The surface this nanobody covers on its target, a START-like domain-containing protein from Flavobacteriales, is a helical stretch with aromatic and acidic side chains on the neighbouring strands. All structures and outcomes here come from computation, not experiment.

Target: MHTDKIKYELEFVIHASPQLLYQYISSPSGLSGWYADNVNVQGDIYTFIWDEAEEKAKLLRKKMDELVKFRWLHVEDDSYFEMRIVVDEITKDVSLIITDFADDEIEMQESKMLWNNQIAELKHVLGSI

Starting binder: EVQLVESGGGLVQAGGFLRLSCELRGSTFSTSIMAWFRQAPGKEREFVAGMTGSGTSEEFVKGRFTISRDNAKSTVYLQMSSLKPEDTAIYFCARIRPRPPRPSSLAPDYWGRGTQVTVSS

Backbone model:
Amino acid sequence: MHTDKIKYELEFVIHASPQLLYQYISSPSGLSGWYADNVNVQGDIYTFIWDEAEEKAKLLRKKMDELVKFRWLHVEDDSYFEMRIVVDEITKDVSLIITDFADDEIEMQESKMLWNNQIAELKHVLGSI
Amino acid sequence: EVQLVESGGGLVQAGGFLRLSCELRGSTFSTSIMAWFRQAPGKEREFVAGMTGSGTSEEFVKGRFTISRDNAKSTVYLQMSSLKPEDTAIYFCARIRPRPPRPSSLAPDYWGRGTQVTVSS
């Protein structure tokens, strides 16, 4: 992997089963509930749609009930973003671990704020089920 | 039409205080992510502080700058304390539609015109 970007992780406790959480981080309908306004999938290419913007990412890896890993198509290095589900063996807490990359410390802090915002929306959507 | 109207900049001596204000007009404030950026001469614009609609905030200038918001006035504030000459910059208010980080679209969707802050020694 060759990138000068800063890799960072965020961890959130999510009150949902791993199977339900996986649906919301992997499927077009699930992702459309919190991550984007709409999501289309063709093969391993995800198209994420926000009002005025469209971004395409390649699904690099998936493992049922455990993780999805993406790379934005226009990115020219080995950076990616990943959402991974972990269950604590003792407490049985379900956590969502976000791995992402930022160009520098300032961008990383901005990105953390954005992730926090969207994870709050995910928690809201999951709590209304 | 969305507008961001900044105020509160000016000249201040080192160690001083300023409070910047930014009113969002023409869009829903309560769900907007509001942020402050700054640009010093010859440097790129950089993130200073941001606050989500739910009240989660991030401040990059440790312990000296605090962001707050008043939904009734559709206004976000930047309280600046213990100002230093290196804080001299044009300060921009920005509005970010709620969204995750994206490589080509991390920039805010609306910018104010900016307000000058000058910190003299």

Numbering runs sequentially along each chain, not by an antibody scheme. Each candidate is made from, and compared with, the best design so far, called the parent.

The binder's Thr52, in CDR2, rests against target Asn117. Does Thr52→Asn enhance binding? No, it reduces predicted binding. The candidate's placement is uncertain, but the more polar amide may pack less well than threonine's branched side chain.

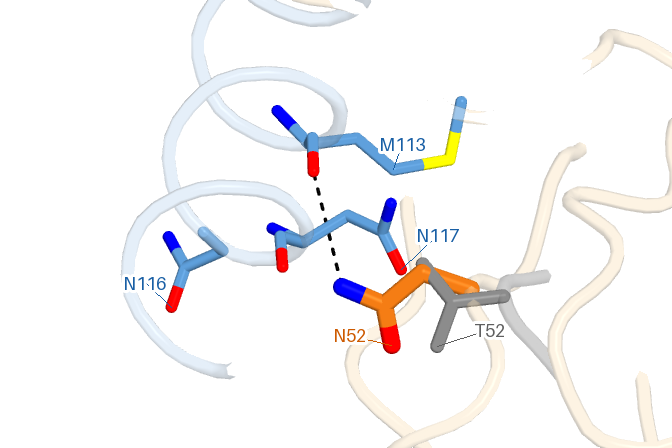
Thr52→Asn, with the old side chain gray, the new one orange, and target Met113, Asn116 and Asn117 blue. Each close-up shows one of several predicted models, with close polar atoms joined by dashes; the description keeps to bonds found in a majority of the models.

In CDR1, Ile33 touches target Met113 and Asn117; in CDR3, Arg97 forms a salt bridge with target Asp51, and Ser104 hydrogen-bonds to target Glu55. Which way does affinity move with Ile33→Asn, Arg97→Thr and Ser104→Asn? Sharply downward, by prediction, with no reliable pose. Losing both hydrophobic packing and a charge pair is a plausible cause.

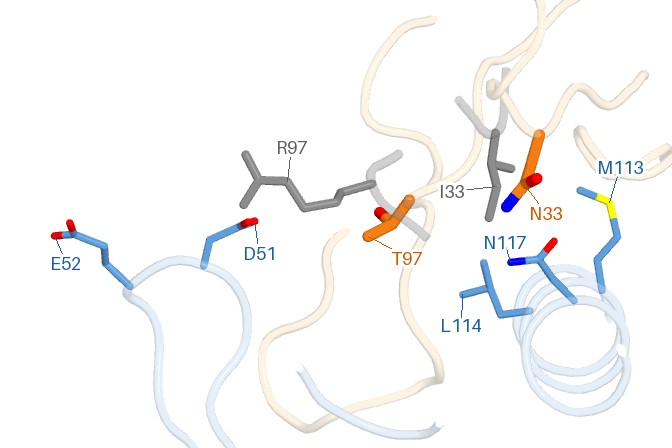
Ile33→Asn and Arg97→Thr with target Asp51, Met113 and Asn117.

Pro101 in CDR3 nestles against target Ser111, Leu114 and Trp115. Is the binder worse after Pro101→Arg? Yes, it is predicted to bind far worse. Its new contacts are unclear, but a long, charged side chain probably suits this largely hydrophobic spot less than a compact ring does.

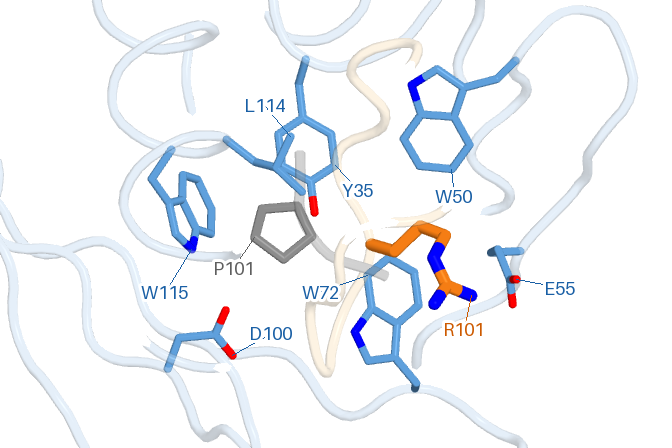
Pro101→Arg laid onto the parent's pose, with target Trp50, Leu114 and Trp115.

Consider binder Arg97 again, paired with target Asp51. Does Arg97→Lys enhance binding? No, predicted binding is essentially unaltered, and the parent stays. Lysine keeps the salt bridge, suggesting that either positive side chain serves.

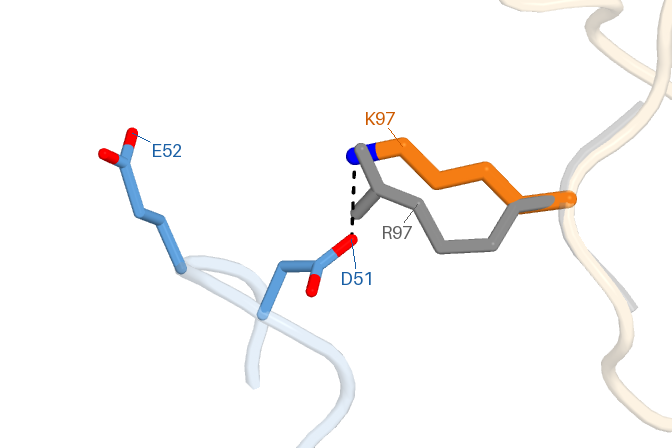
Arg97→Lys with target Asp51 and Glu52.

Further along the loop from Arg97 and its salt bridge, binder Pro103 leans on target Trp72. Where does affinity go with Arg97→Asn and Pro103→Thr? Steeply downward in the model, which cannot place the candidate with confidence. The lost charge, the lost ring-against-ring packing, or both could be responsible.

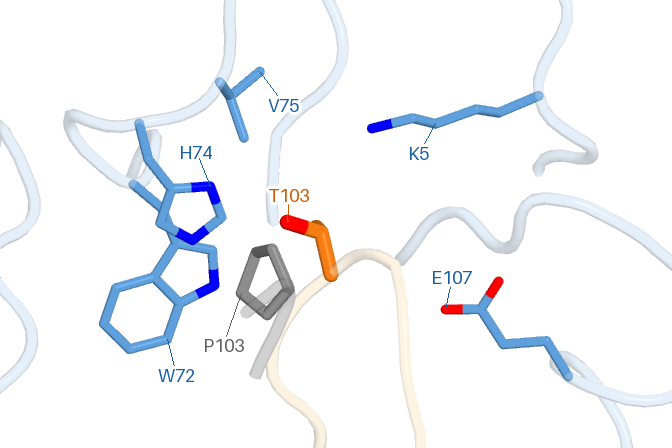
Pro103→Thr with target Trp72, His74 and Val75.

In CDR3, Pro98 grazes target Asn117 and Gln118, Pro100 lies against target Tyr35, Trp50 and Gln118, and Ser104 bonds to target Glu55. Is the binder worse after Pro98→Glu, Pro100→Leu and Ser104→Gly? Yes, it is expected to bind worse. No dependable pose emerges; removing prolines while adding glycine may slacken the loop.

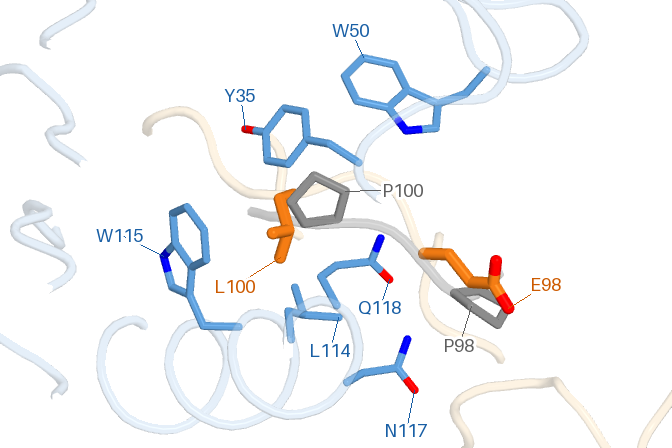
Pro100→Leu and Pro98→Glu with target Tyr35, Trp50 and Gln118.

Binder Pro101 meets target Ser111, Leu114 and Trp115, while binder Leu106 touches target Glu107. Do Pro101→Gly and Leu106→Glu enhance binding? No, they greatly reduce predicted binding, leaving the geometry uncertain. Glycine removes the packing ring, and the new glutamate may be repelled by the helix's acidic residues.

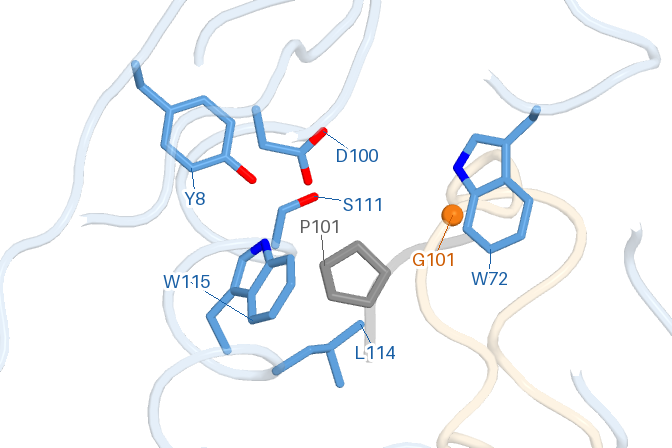
Pro101→Gly laid onto the parent's pose, with target Ser111, Leu114 and Trp115.

Binder Ile33 sits on target Met113 and Asn117, and binder Arg102 lies along target Trp50 and Glu55. Which way does affinity move with Ile33→Trp and Arg102→Tyr? Far downward, as computed. There are no trustworthy contacts to explain this, though bulky rings might crowd the interface.

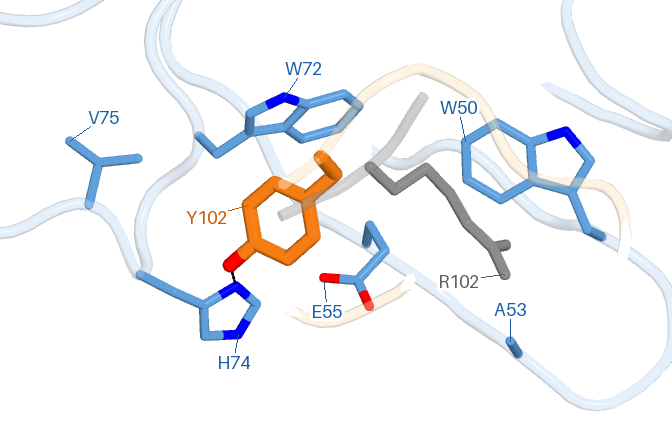
Arg102→Tyr with target Trp50, Glu55 and Trp72.

Glu58 in CDR2 touches target Met113, while Ser105 in CDR3 has no lasting partner. Is the binder worse after Glu58→Tyr and Ser105→Arg? No, it is predicted to bind far better, and it becomes the parent. Tyr58 packs against target Lys112 and Met113 and hydrogen-bonds to the Lys112 backbone, while Arg105 reaches target Glu107.

The pose also shifts. Binder Pro98 gains a backbone hydrogen bond to target Asn117, binder Arg99 trades its bond to target Gln118 for bonds to the backbone of target Ser32 and Gly33, and binder Pro100 leaves target Tyr35 and Trp50. Aromatic packing and a more positive charge near the acidic helix may both help, but their shares cannot be separated.

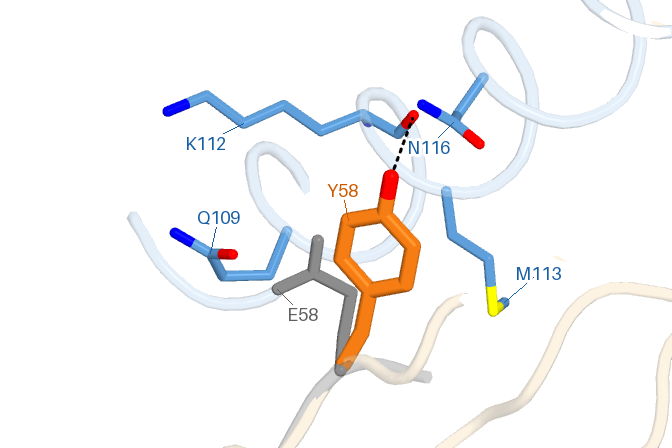
Glu58→Tyr with target Lys112, Met113 and Asn116.

Binder Leu106 now contacts target Glu110, Met113 and Leu114, with a backbone hydrogen bond to Glu110. Does Leu106→Thr enhance binding? Yes, it enhances predicted binding and is carried forward, although Thr106 makes no persistent contact. Binder Pro100 returns to target Tyr35 and Trp50, and binder Arg99 regains its backbone bond to target Gln118. Meanwhile, binder Thr52 leaves target Asn117, and the binder's new Tyr58 and Pro98 hydrogen bonds disappear. The smaller side chain perhaps lets CDR3 settle back onto the aromatic patch.

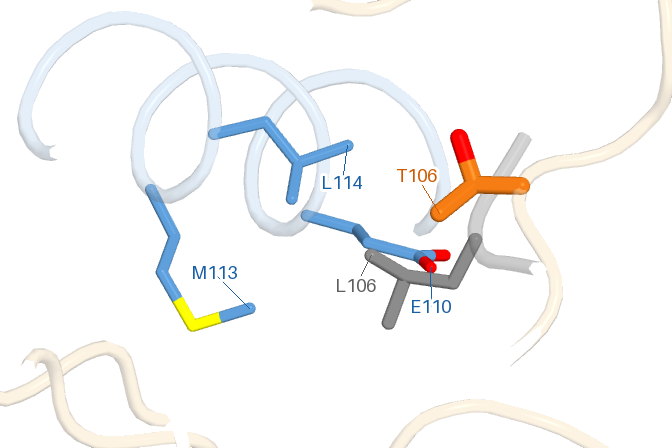
Leu106→Thr with target Glu110, Met113 and Leu114.

In this parent, Pro98 only brushes target Asn117 and Gln118, and Ser104 makes a backbone hydrogen bond to target Glu55. Where does affinity go with Pro98→Asn and Ser104→Asn? Predicted affinity falls sharply, and the pose is unresolved. A change in loop shape is one possible reason.

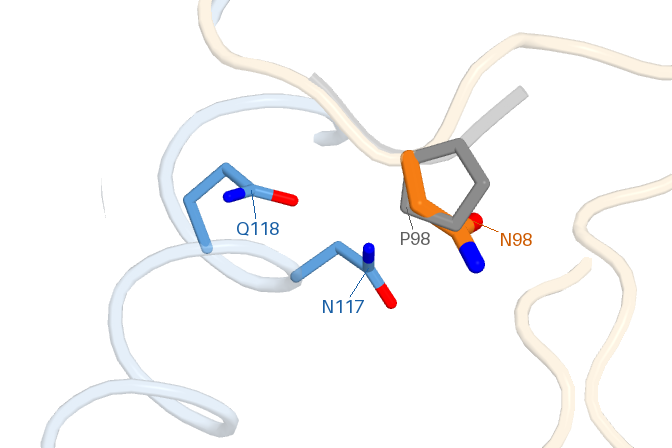
Pro98→Asn with target Asn117 and Gln118.

Binder Pro101 still fits against target Ser111, Leu114 and Trp115. Is the binder worse after Pro101→Gly alone? Yes, it binds far worse in the model, with no clear placement. Since both arginine and glycine fare badly here, the site probably needs proline's compact bulk, its rigidity, or both.

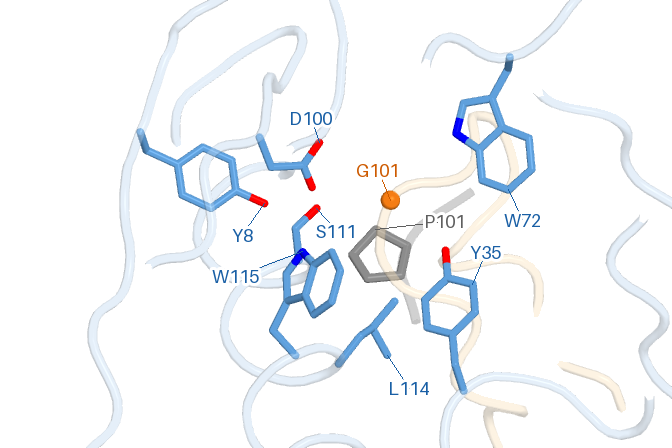
Pro101→Gly with target Ser111, Leu114 and Trp115.

Return to binder Pro98, at the fringe of target Asn117 and Gln118. Does Pro98→Gln enhance binding? No, it greatly reduces predicted binding, and no convincing pose is found. Such light contacts do not explain the loss, so this proline may instead hold CDR3 in shape.

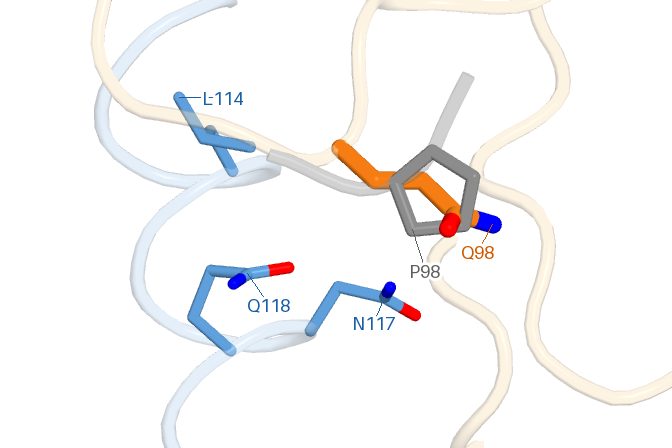
Pro98→Gln with target Leu114, Asn117 and Gln118.

Gly53 in CDR2 has no stable contact; in CDR3, Ile96 skims target Met113 and Leu114, and Arg102 rests on target Trp50, Glu55 and Trp72. Which way does affinity move with Gly53→Leu, Ile96→Leu and Arg102→Gly? Upward, by prediction, and all three are kept. Leu53 makes a backbone hydrogen bond to target Asn117, Leu96 settles against target Met113 and Leu114, and Gly102 just grazes target Trp72.

Binder Thr52 gains packing against target Met113 and Asn117, as does binder Pro100 against target Trp115, while the binder's Arg97 salt bridge and Ser104 backbone bond are lost. A closer fit along the helix may outweigh those losses, though no single substitution can be credited.

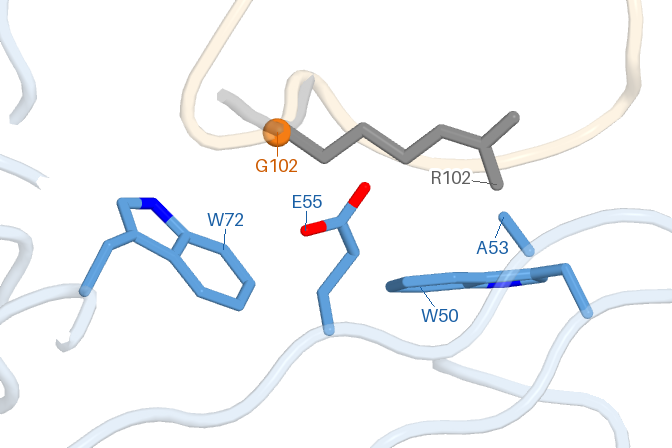
Arg102→Gly with target Trp50, Glu55 and Trp72.

Binder Arg99 lies against target Trp50. Is the binder worse after Arg99→Ser? Yes, it is predicted to bind worse, so arginine stays. Ser99 keeps that contact and adds a backbone hydrogen bond to target Gln118, and binder Ser104 bonds to target Glu55. However, binder Arg105 moves onto target Trp50 and loses its salt bridge with target Glu110, which may cost more than the new bonds return.

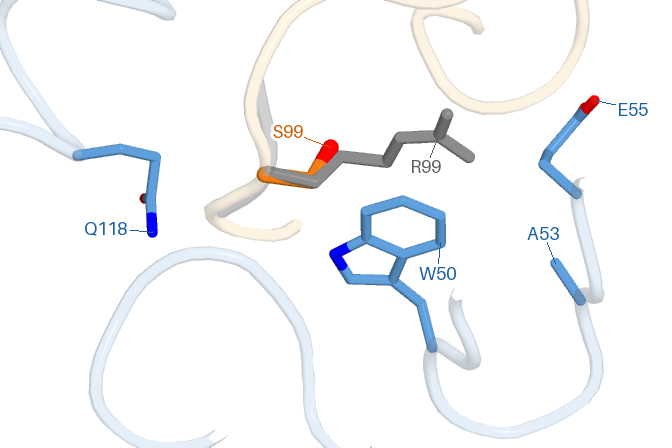
Arg99→Ser with target Trp50, Glu55 and Gln118.

The best design carries Gly53→Leu, Glu58→Tyr, Ile96→Leu, Arg102→Gly, Ser105→Arg and Leu106→Thr. It is predicted to bind far better than the starting binder, with a confidently modelled interface.

Final binder: EVQLVESGGGLVQAGGFLRLSCELRGSTFSTSIMAWFRQAPGKEREFVAGMTLSGTSYEFVKGRFTISRDNAKSTVYLQMSSLKPEDTAIYFCARLRPRPPGPSRTAPDYWGRGTQVTVSS

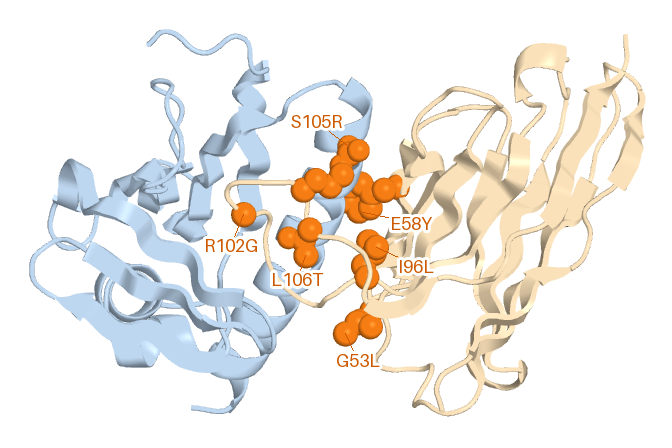
The whole final complex, with the target pale blue, the binder pale orange, and side chains that differ from the start as orange spheres.

Against this target, the predictions favor hydrophobic and aromatic cover for the helix around target Met113 and Leu114, supplied by binder Ile33, Phe47, Tyr58 and Leu96, with threonine preferred to asparagine at binder position 52. They also favor a positive side chain, binder Arg105, facing target Glu110, although Tyr58, Leu96 and Arg105 are tested only alongside other substitutions.

In CDR3, they favor keeping the prolines. The evidence is clearest for Pro101, against target Leu114 and Trp115, and for Pro98, which probably shapes the loop; Pro100 and Pro103 cover target Tyr35, Trp50 and Trp72. Arginine is preferred to serine at binder position 99, and threonine to leucine at 106. The changes to avoid, by these predictions, are replacing those prolines and, less certainly, making binder position 33 polar or very bulky.